User: The target is ClpS, the ATP-dependent Clp protease adapter protein, from Thermodesulfobacteriota: MSKMATKTDNSPNSDTITRHDSAQPPRYQVIMHNDDYTTMEFVIEVLQTIFRKNPADATHVMLTIHTQGQAVCGNYPYEVAETKVAQAHQRASAAGYPLRCSMNSI

The starting binder is a nanobody: QVQLQESGGGLVQAGGSLRLSCTTSGFNFEFTNSSWFRQAPGEEREFVGAISPVEGRTDYADSVKGRFTISRDNAKNTFYLQMNSLKTEDTAVYYCAKNDLMSIRARPSDIRYWGQGTQVTVSS

Predicted structure:
């Protein structure tokens, strides 16, 4: 059986279906979380530069984080989502903010 | 240049009301949390309340809930503190503040920009 579950499959694989002969790669949503110390301006900057939001969308997402505690920043293939989370954390750390993103399979 | 200016302080008898105003300039008022703090003699500044740029979102210190109301007028770049049922323990210098954080409530140490303060004195 191909080992496709929650682990990264490290074997040359085999088995079943198919489940994906014509399917797209799994998508992951990136979620940005609110905290007590990051500024609204910094959140907007990250949303515009890393997540490529235009100003209106960045503001909307920022205000959603502010009011709801979190918001989706975008949906991406695994490797892209992982890179964007890392970039956001690296930028936040360099600026001295505790901003965190996470990613979930969709 | 960021500026905040309080007005409306004064002497009022206990049980009375007073309305403070904070006029702002030099920043995007519509996308900033607006906060009131106060400082009694010999004490540290304490949070009174805040209003988010998102309509209907406010937060208040327990000591003032139900008596104080914060509102804002985006057209005038001004926010207000309506103080009702005033008590002698409400006597303090009241400061307005710009809160740049994602959280509606900030500590005094997190605030970079303050107004100059306005005295409120509640006599018995």
């Amino acid at each position: 059986m191909s080992k496709m579950a929650t682990k990264t499959d490290n074997s040359p694989n085999s088995d079943t279906i198919t489940r994906h002969d014509s399917a797209q790669p799994p998508r992951y949503q990136v979620i940005m979380h609110n905290d007590d110390y990051t500024t609204m301006e910094f959140v907007i900057e990250v949303l515009q530069t890393i997540f490529r939001k235009n100003p209106a969308d960045a503001t909307h997402v920022m205000l959603t984080i502010h009011t709801q505690g979190q918001a989706v920043c975008g949906n991406y293939p695994y490797e892209v989502a992982e890179t964007k989370v890392a970039q956001a954390h690296q930028r936040a750390s360099a600026a001295g903010y505790p901003l965190r993103c996470s990613m979930n399979s969709i | 240049q960021v500026q905040l200016q309080e007005s409306g302080g004064g002497l009022v008898q206990a049980g009375g009301s007073l309305r403070l105003s904070c006029t702002t300039s030099g920043f995007n008022f519509e996308f900033t949390n607006s906060s009131w703090f106060r400082q009694a003699p010999g004490e540290e500044r304490e949070f009174v309340g805040a209003i988010s740029p998102v309509e209907g979102r406010t937060d208040y210190a327990d000591s003032v809930k139900g008596r104080f109301t914060i509102s804002r007028d985006n057209a005038k770049n001004t926010f207000y503190l309506q103080m009702n049922s005033l008590k002698t323990e409400d006597t303090a210098v009241y400061y307005c503040a710009k809160n740049d954080l994602m959280s509606i409530r900030a500590r005094p140490s997190d605030i970079r920009y303050w107004g100059q303060g306005t005295q409120v004195t509640v006599s018995s």

Where do they meet?

Reply: The site spans the target's N34 to T39 loop and helical residues including M40, M62 and H66. Numbered sequentially rather than by an antibody scheme, the binder's CDR3 residues 100 to 103 follow that loop, with M102 nestled among target M40, V43, M62, I65 and H66. CDR1 and CDR2 meet the helices. All structures and binding effects here, however plausible, are computed rather than measured.

User: Is the S52E+P53A+L101G+R112K candidate predicted to bind more strongly than the start?

Reply: No, it is predicted to bind more weakly. Originally, CDR2's S52 hydrogen-bonds to target H66 and P53 rests on target M40, while CDR3's L101 lies against target Y37 and R112 has no lasting contact. The candidate has no reliable placement. Trimming P53 and L101 may cost hydrophobic contact, but no single swap can be blamed.

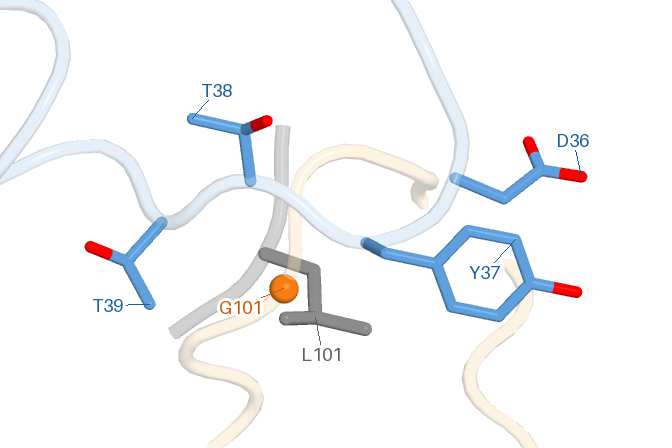
L101G laid onto the earlier pose near target Y37 and T39, with the old side chain gray, the new residue orange and the target blue. Throughout, dashed lines are the polar contacts of just the one model drawn; a bond that most other predictions lack is treated as absent in the text.

User: What is the net effect on binding of S52R alone?

Reply: A predicted net loss, so the start remains the running best. The small serine fits against target H66, whereas the arginine version finds no convincing pose. A long, charged side chain may be hard to accommodate there.

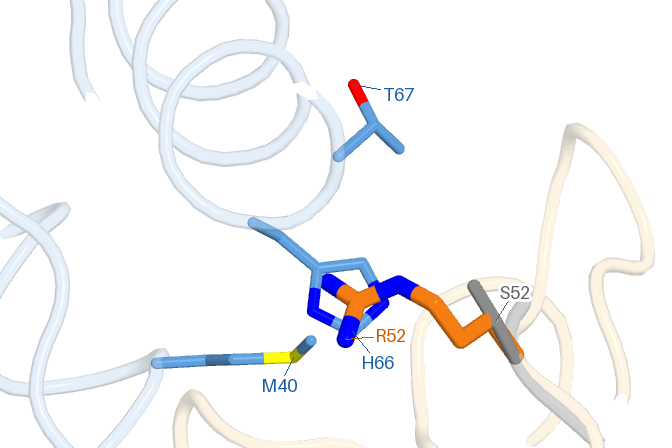
S52R laid onto the earlier pose, beside target M40, H66 and T67.

User: Does binding rise after V54G+E55D?

Reply: Yes, predicted binding rises, and this becomes the running best. In CDR2, V54 leans on target L63 and T67, while G54 only grazes L63. D55 settles against target T67, where E55 has no stable contact. Binder R57 stops packing on that threonine, and binder M102 gains a backbone hydrogen bond to target N34. The smaller residues may let the loop sit differently.

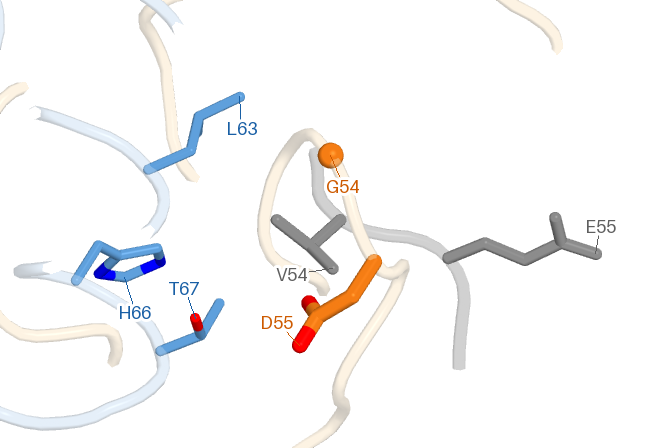
V54G+E55D with target L63, H66 and T67.

User: Should adding S52H+L101Y+M102L+S103N be considered a gain of binding?

Reply: No, it is expected to lose a great deal. The swaps touch S52 on target H66, L101 on target Y37, M102 in its hydrophobic pocket, and S103, which hydrogen-bonds to target D36. No trustworthy pose emerges. Branched leucine may fit the pocket less well than flexible methionine, though that swap is not isolated.

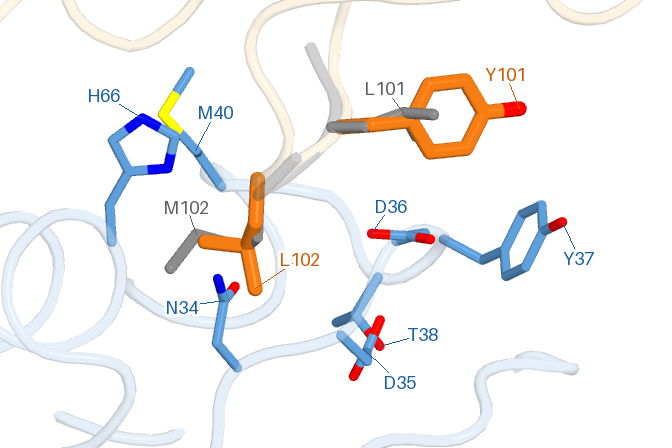
M102L+L101Y among target residues including Y37, T38, M40 and H66.

User: Does D100P enhance binding?

Reply: No, it sharply reduces modelled binding. CDR3's D100 lies against target T39 and makes a main-chain hydrogen bond with target M40. With proline, the binder's placement is uncertain. The ring restricts the backbone, perhaps unfavorably in this version of the loop.

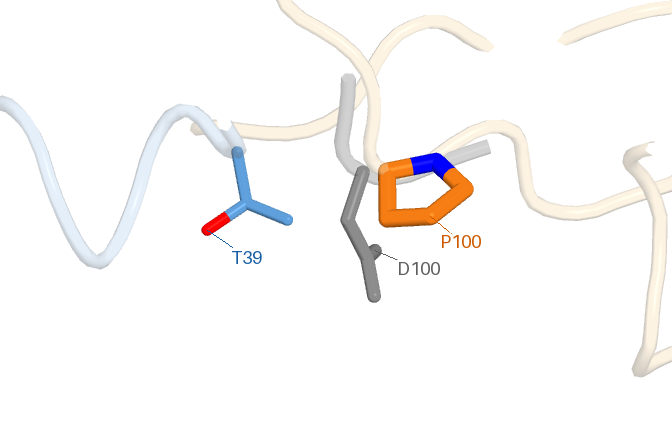
D100P beside target T39.

User: Is the G54N candidate predicted to bind more strongly?

Reply: No, the prediction is far weaker binding. G54 only brushes target L63, yet asparagine leaves no dependable pose. This CDR2 turn may need glycine's flexibility when D55 follows it, although the start accommodates valine here.

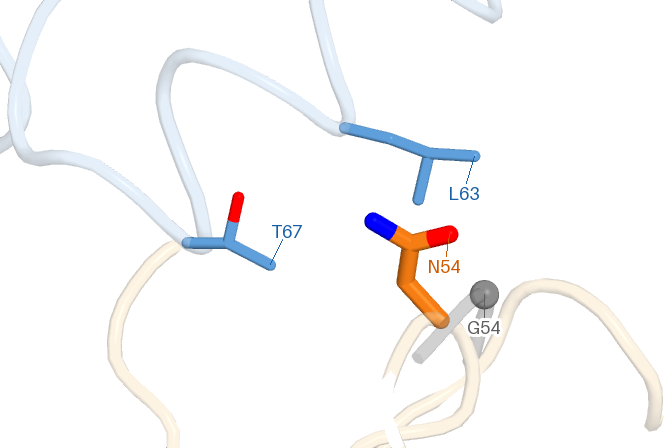
G54N near target L63 and T67.

User: What is the net effect of giving the running best R57Q+D100A?

Reply: A large computed loss. CDR2's R57 hydrogen-bonds to the backbone of target H66, and D100 meets target T39 and M40. The candidate cannot be placed with confidence. Glutamine may fall short of arginine's reach, and alanine offers target T39 less surface, but the effects cannot be separated.

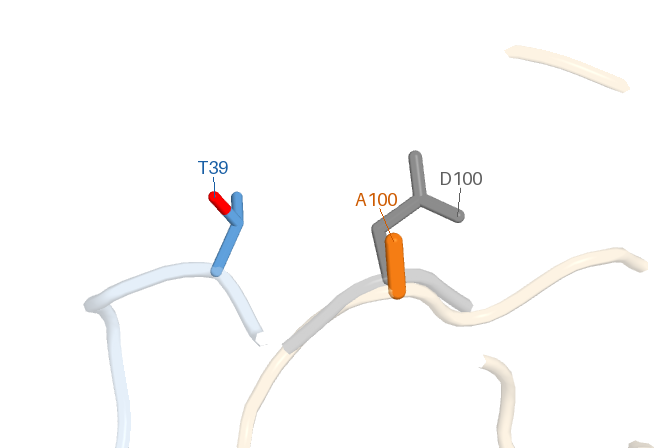
D100A beside target T39.

User: Determine whether binding rises after S52R+D100P+S103G+P108A.

Reply: No, it falls steeply in the prediction, with no settled pose. Beforehand, S52 touches target H66, D100 target T39 and S103 target D36, while CDR3's P108 has no regular partner. S52R and D100P each fare poorly alone, so this says little about the other two swaps.

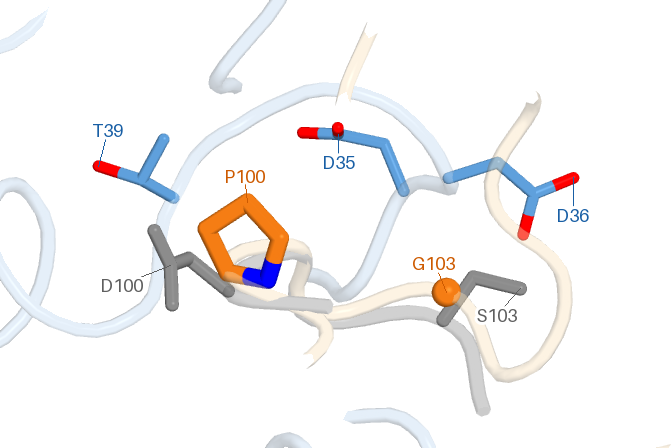
D100P+S103G with target D35, D36 and T39.

User: Should D55G count as a gain-of-binding swap?

Reply: No, it is predicted to lose heavily. Glycine removes the side chain that rests on target T67, and the pose becomes uncertain. Besides giving up that contact, consecutive glycines at 54 and 55 might make CDR2 too loose.

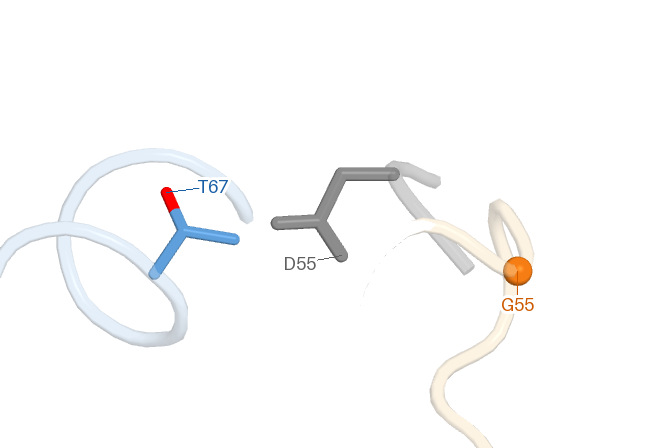
D55G laid onto the earlier pose, beside target T67.

User: Does D55E enhance binding?

Reply: No, it greatly reduces expected binding. Restoring the original glutamate keeps the charge but adds a methylene, and the contact with target T67 gives way to an unresolved pose. Alongside G54, aspartate's particular length seems to matter, since negative charge alone is not enough.

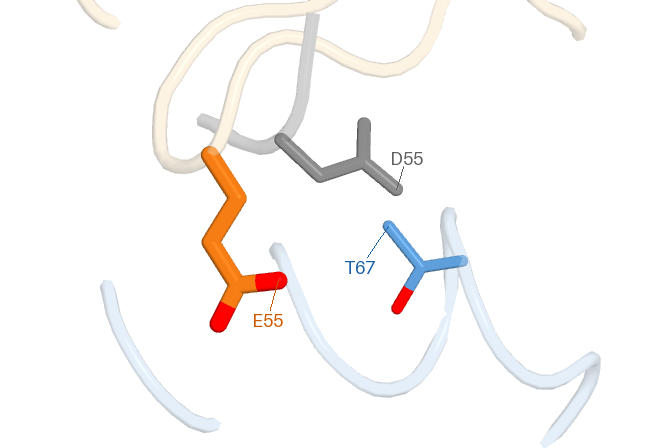
D55E beside target T67.

User: Is N28T+F29Y+D100P+L101F predicted to bind more strongly?

Reply: Yes, it is predicted to bind more strongly and becomes the running best. Where L101 touches target Y37, F101 covers both Y37 and T39. P100 gives up aspartate's contact with target T39 but keeps the main-chain bond to target M40. CDR1 positions 28 and 29 have no lasting contact before or after, and binder D55 comes off target T67.

Since D100P alone does badly, its companions evidently compensate. Phenylalanine's broad ring taking over target T39 is a plausible reason, but it is not isolated.

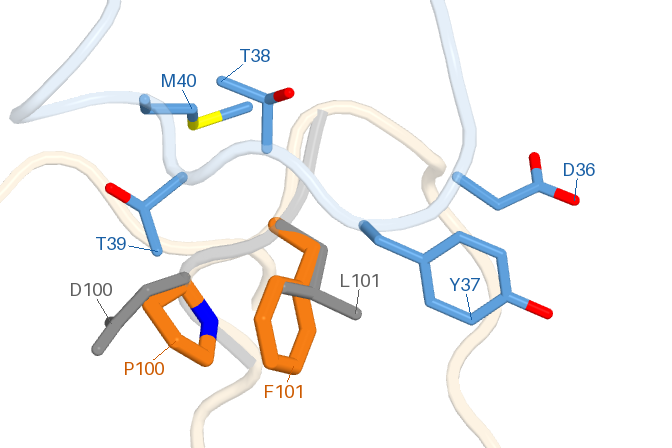
L101F+D100P along target D36 to M40.

User: What is the net effect of S103G on this running best?

Reply: A predicted net gain, and the swap is carried forward. At this stage S103 simply rests against target D36, whereas G103 forms a backbone-to-backbone hydrogen bond with target D35. Glycine probably lets CDR3 bend into a closer match with the target loop.

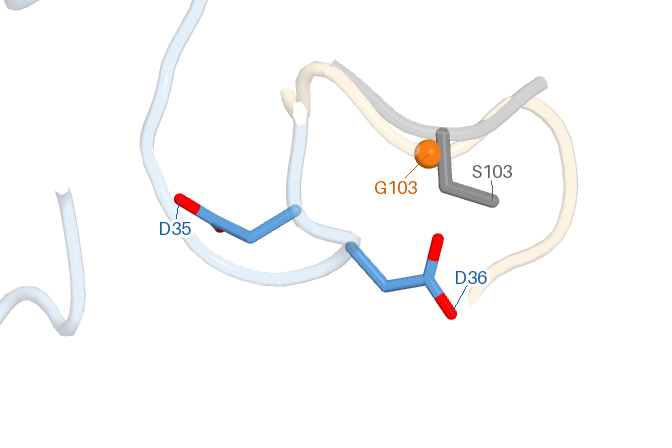
S103G with target D35 and D36.

User: Determine whether binding rises after S52R in this background.

Reply: No, computed binding falls a long way. S52 touches target H66, while R52 reaches both H66 and T67 and hydrogen-bonds to the H66 backbone. However, binder R57 loses its own bond to that backbone. The new arginine seems to displace the existing one, so added contacts need not mean a better interface.

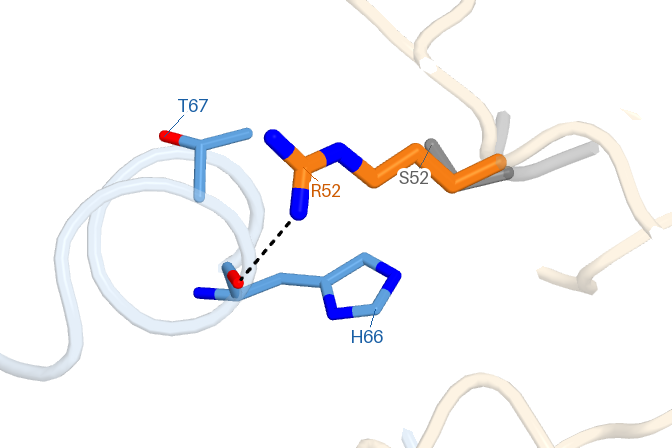
S52R with target H66 and T67.

User: Should P100Q+F101Q be considered a gain-of-binding candidate?

Reply: No, it loses much of its predicted binding. Q100 preserves the main-chain bond to target M40, and Q101 still meets target Y37 but no longer T39. Flexible, polar glutamines probably replace neither proline's rigidity nor phenylalanine's flat hydrophobic face, though their shares in the loss are unknown.

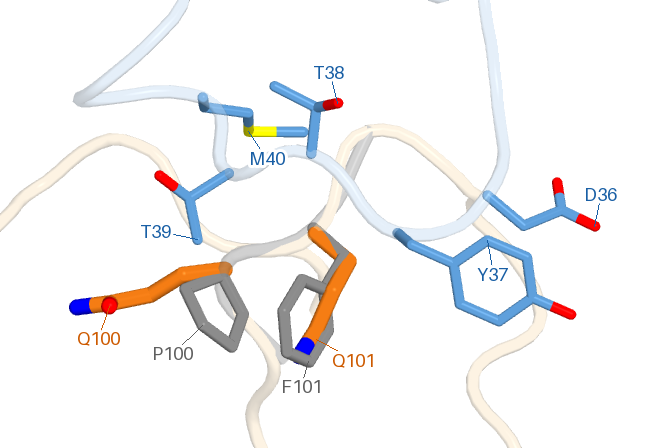
F101Q+P100Q along target D36 to M40.

User: Does D110N enhance binding?

Reply: No, modelled binding is essentially unaltered, so the running best keeps D110. Neither residue at this CDR3 position holds a steady contact with the target, which may be why removing the charge matters little.

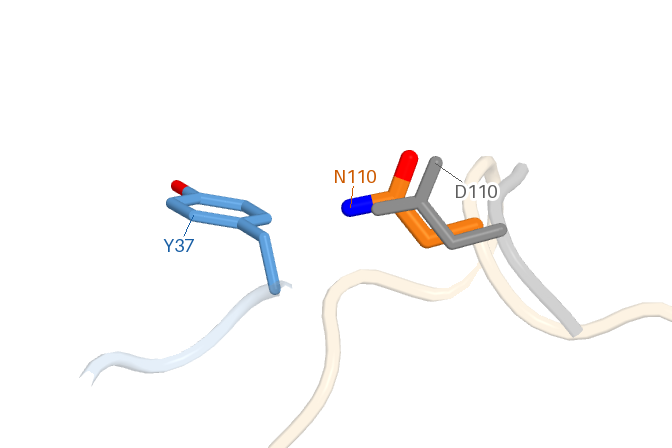
D110N shown with target Y37.

User: Is S52L+M102Y+R107V+D110Y predicted to bind more strongly?

Reply: No, it is expected to bind far more weakly. In the running best, S52 meets target H66, M102 fills the pocket, CDR3's R107 skims target Y37 and D110 has no stable partner. The candidate lacks a credible pose. Tyrosine may be too bulky for methionine's pocket, but the other swaps could contribute.

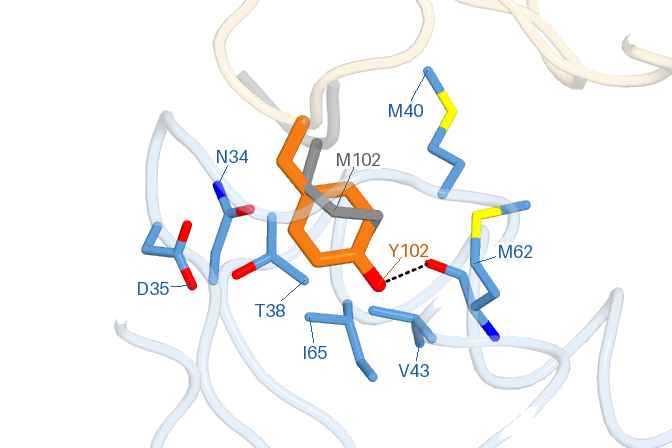
M102Y among target residues including M40, V43, M62 and I65.

User: What is the net effect of F31L+P53E+I104Y+R107W?

Reply: A large predicted loss. CDR1's F31 covers target M40, I44, T59 and M62, whereas L31 merely grazes M40, I44 and M62. P53 sits on target M40 and L63, while E53 has no lasting contact. In CDR3, Y104 meets target H66 more fully than I104 does, and W107, like R107, only skims target Y37. The likeliest cost is uncovering the hydrophobic helical surface, which suits a charged glutamate poorly.

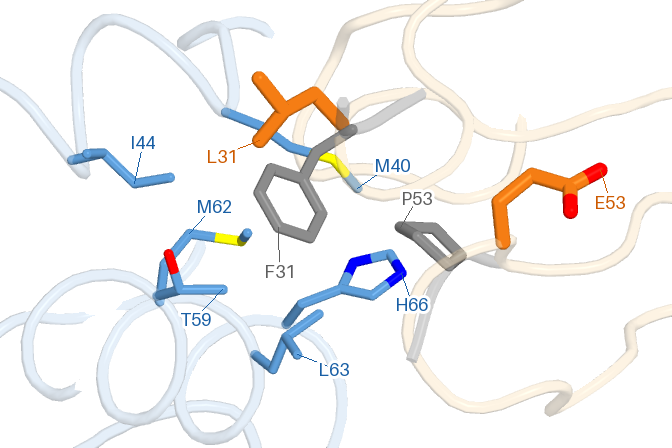
F31L+P53E facing target M40, I44, T59, M62, L63 and H66.

User: Which design is best overall?

Reply: The one carrying N28T+F29Y+V54G+E55D+D100P+L101F+S103G, which is predicted to bind far better than the start and has a confidently modelled interface: QVQLQESGGGLVQAGGSLRLSCTTSGFTYEFTNSSWFRQAPGEEREFVGAISPGDGRTDYADSVKGRFTISRDNAKNTFYLQMNSLKTEDTAVYYCAKNPFMGIRARPSDIRYWGQGTQVTVSS

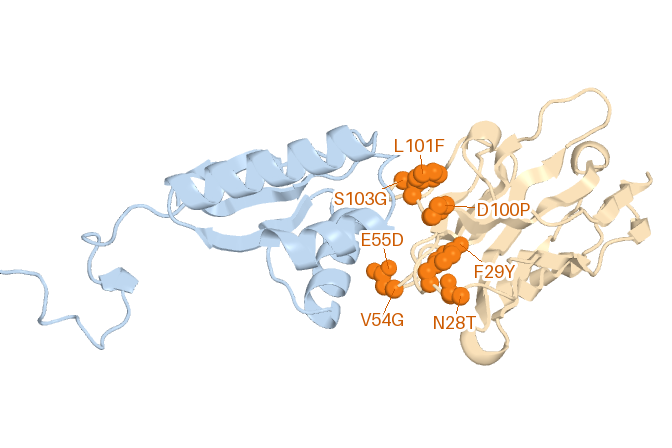
The whole final complex, with the target pale blue, the binder pale orange and side chains that differ from the start as orange spheres.

User: What does this target want from a binder?

Reply: The predictions favor a CDR3 whose backbone pairs with the target's: binder P100 with target M40, M102 with target T38, and G103 with target D35. They favor a flexible hydrophobic methionine at 102 for the pocket, an aromatic ring at 101 across target Y37 and T39, and glycine at 103. Proline at 100 depends on context, faring well only in designs that also carry T28, Y29 and F101.

On the helices, the favored design keeps nonpolar F31 and P53 around target M40. It surrounds target H66 with a small S52 and hydrogen bonds from binder N33 and R57. Binder G54 and D55 are best kept together, even though neither makes a firm contact in the final design.

The predictions argue against arginine at binder position 52, asparagine at 54, and glycine or glutamate at 55 next to G54. Less certainly, because those swaps come in groups, they also disfavor replacing M102, shrinking F31, putting a charge at 53, or placing glutamines at 100 and 101.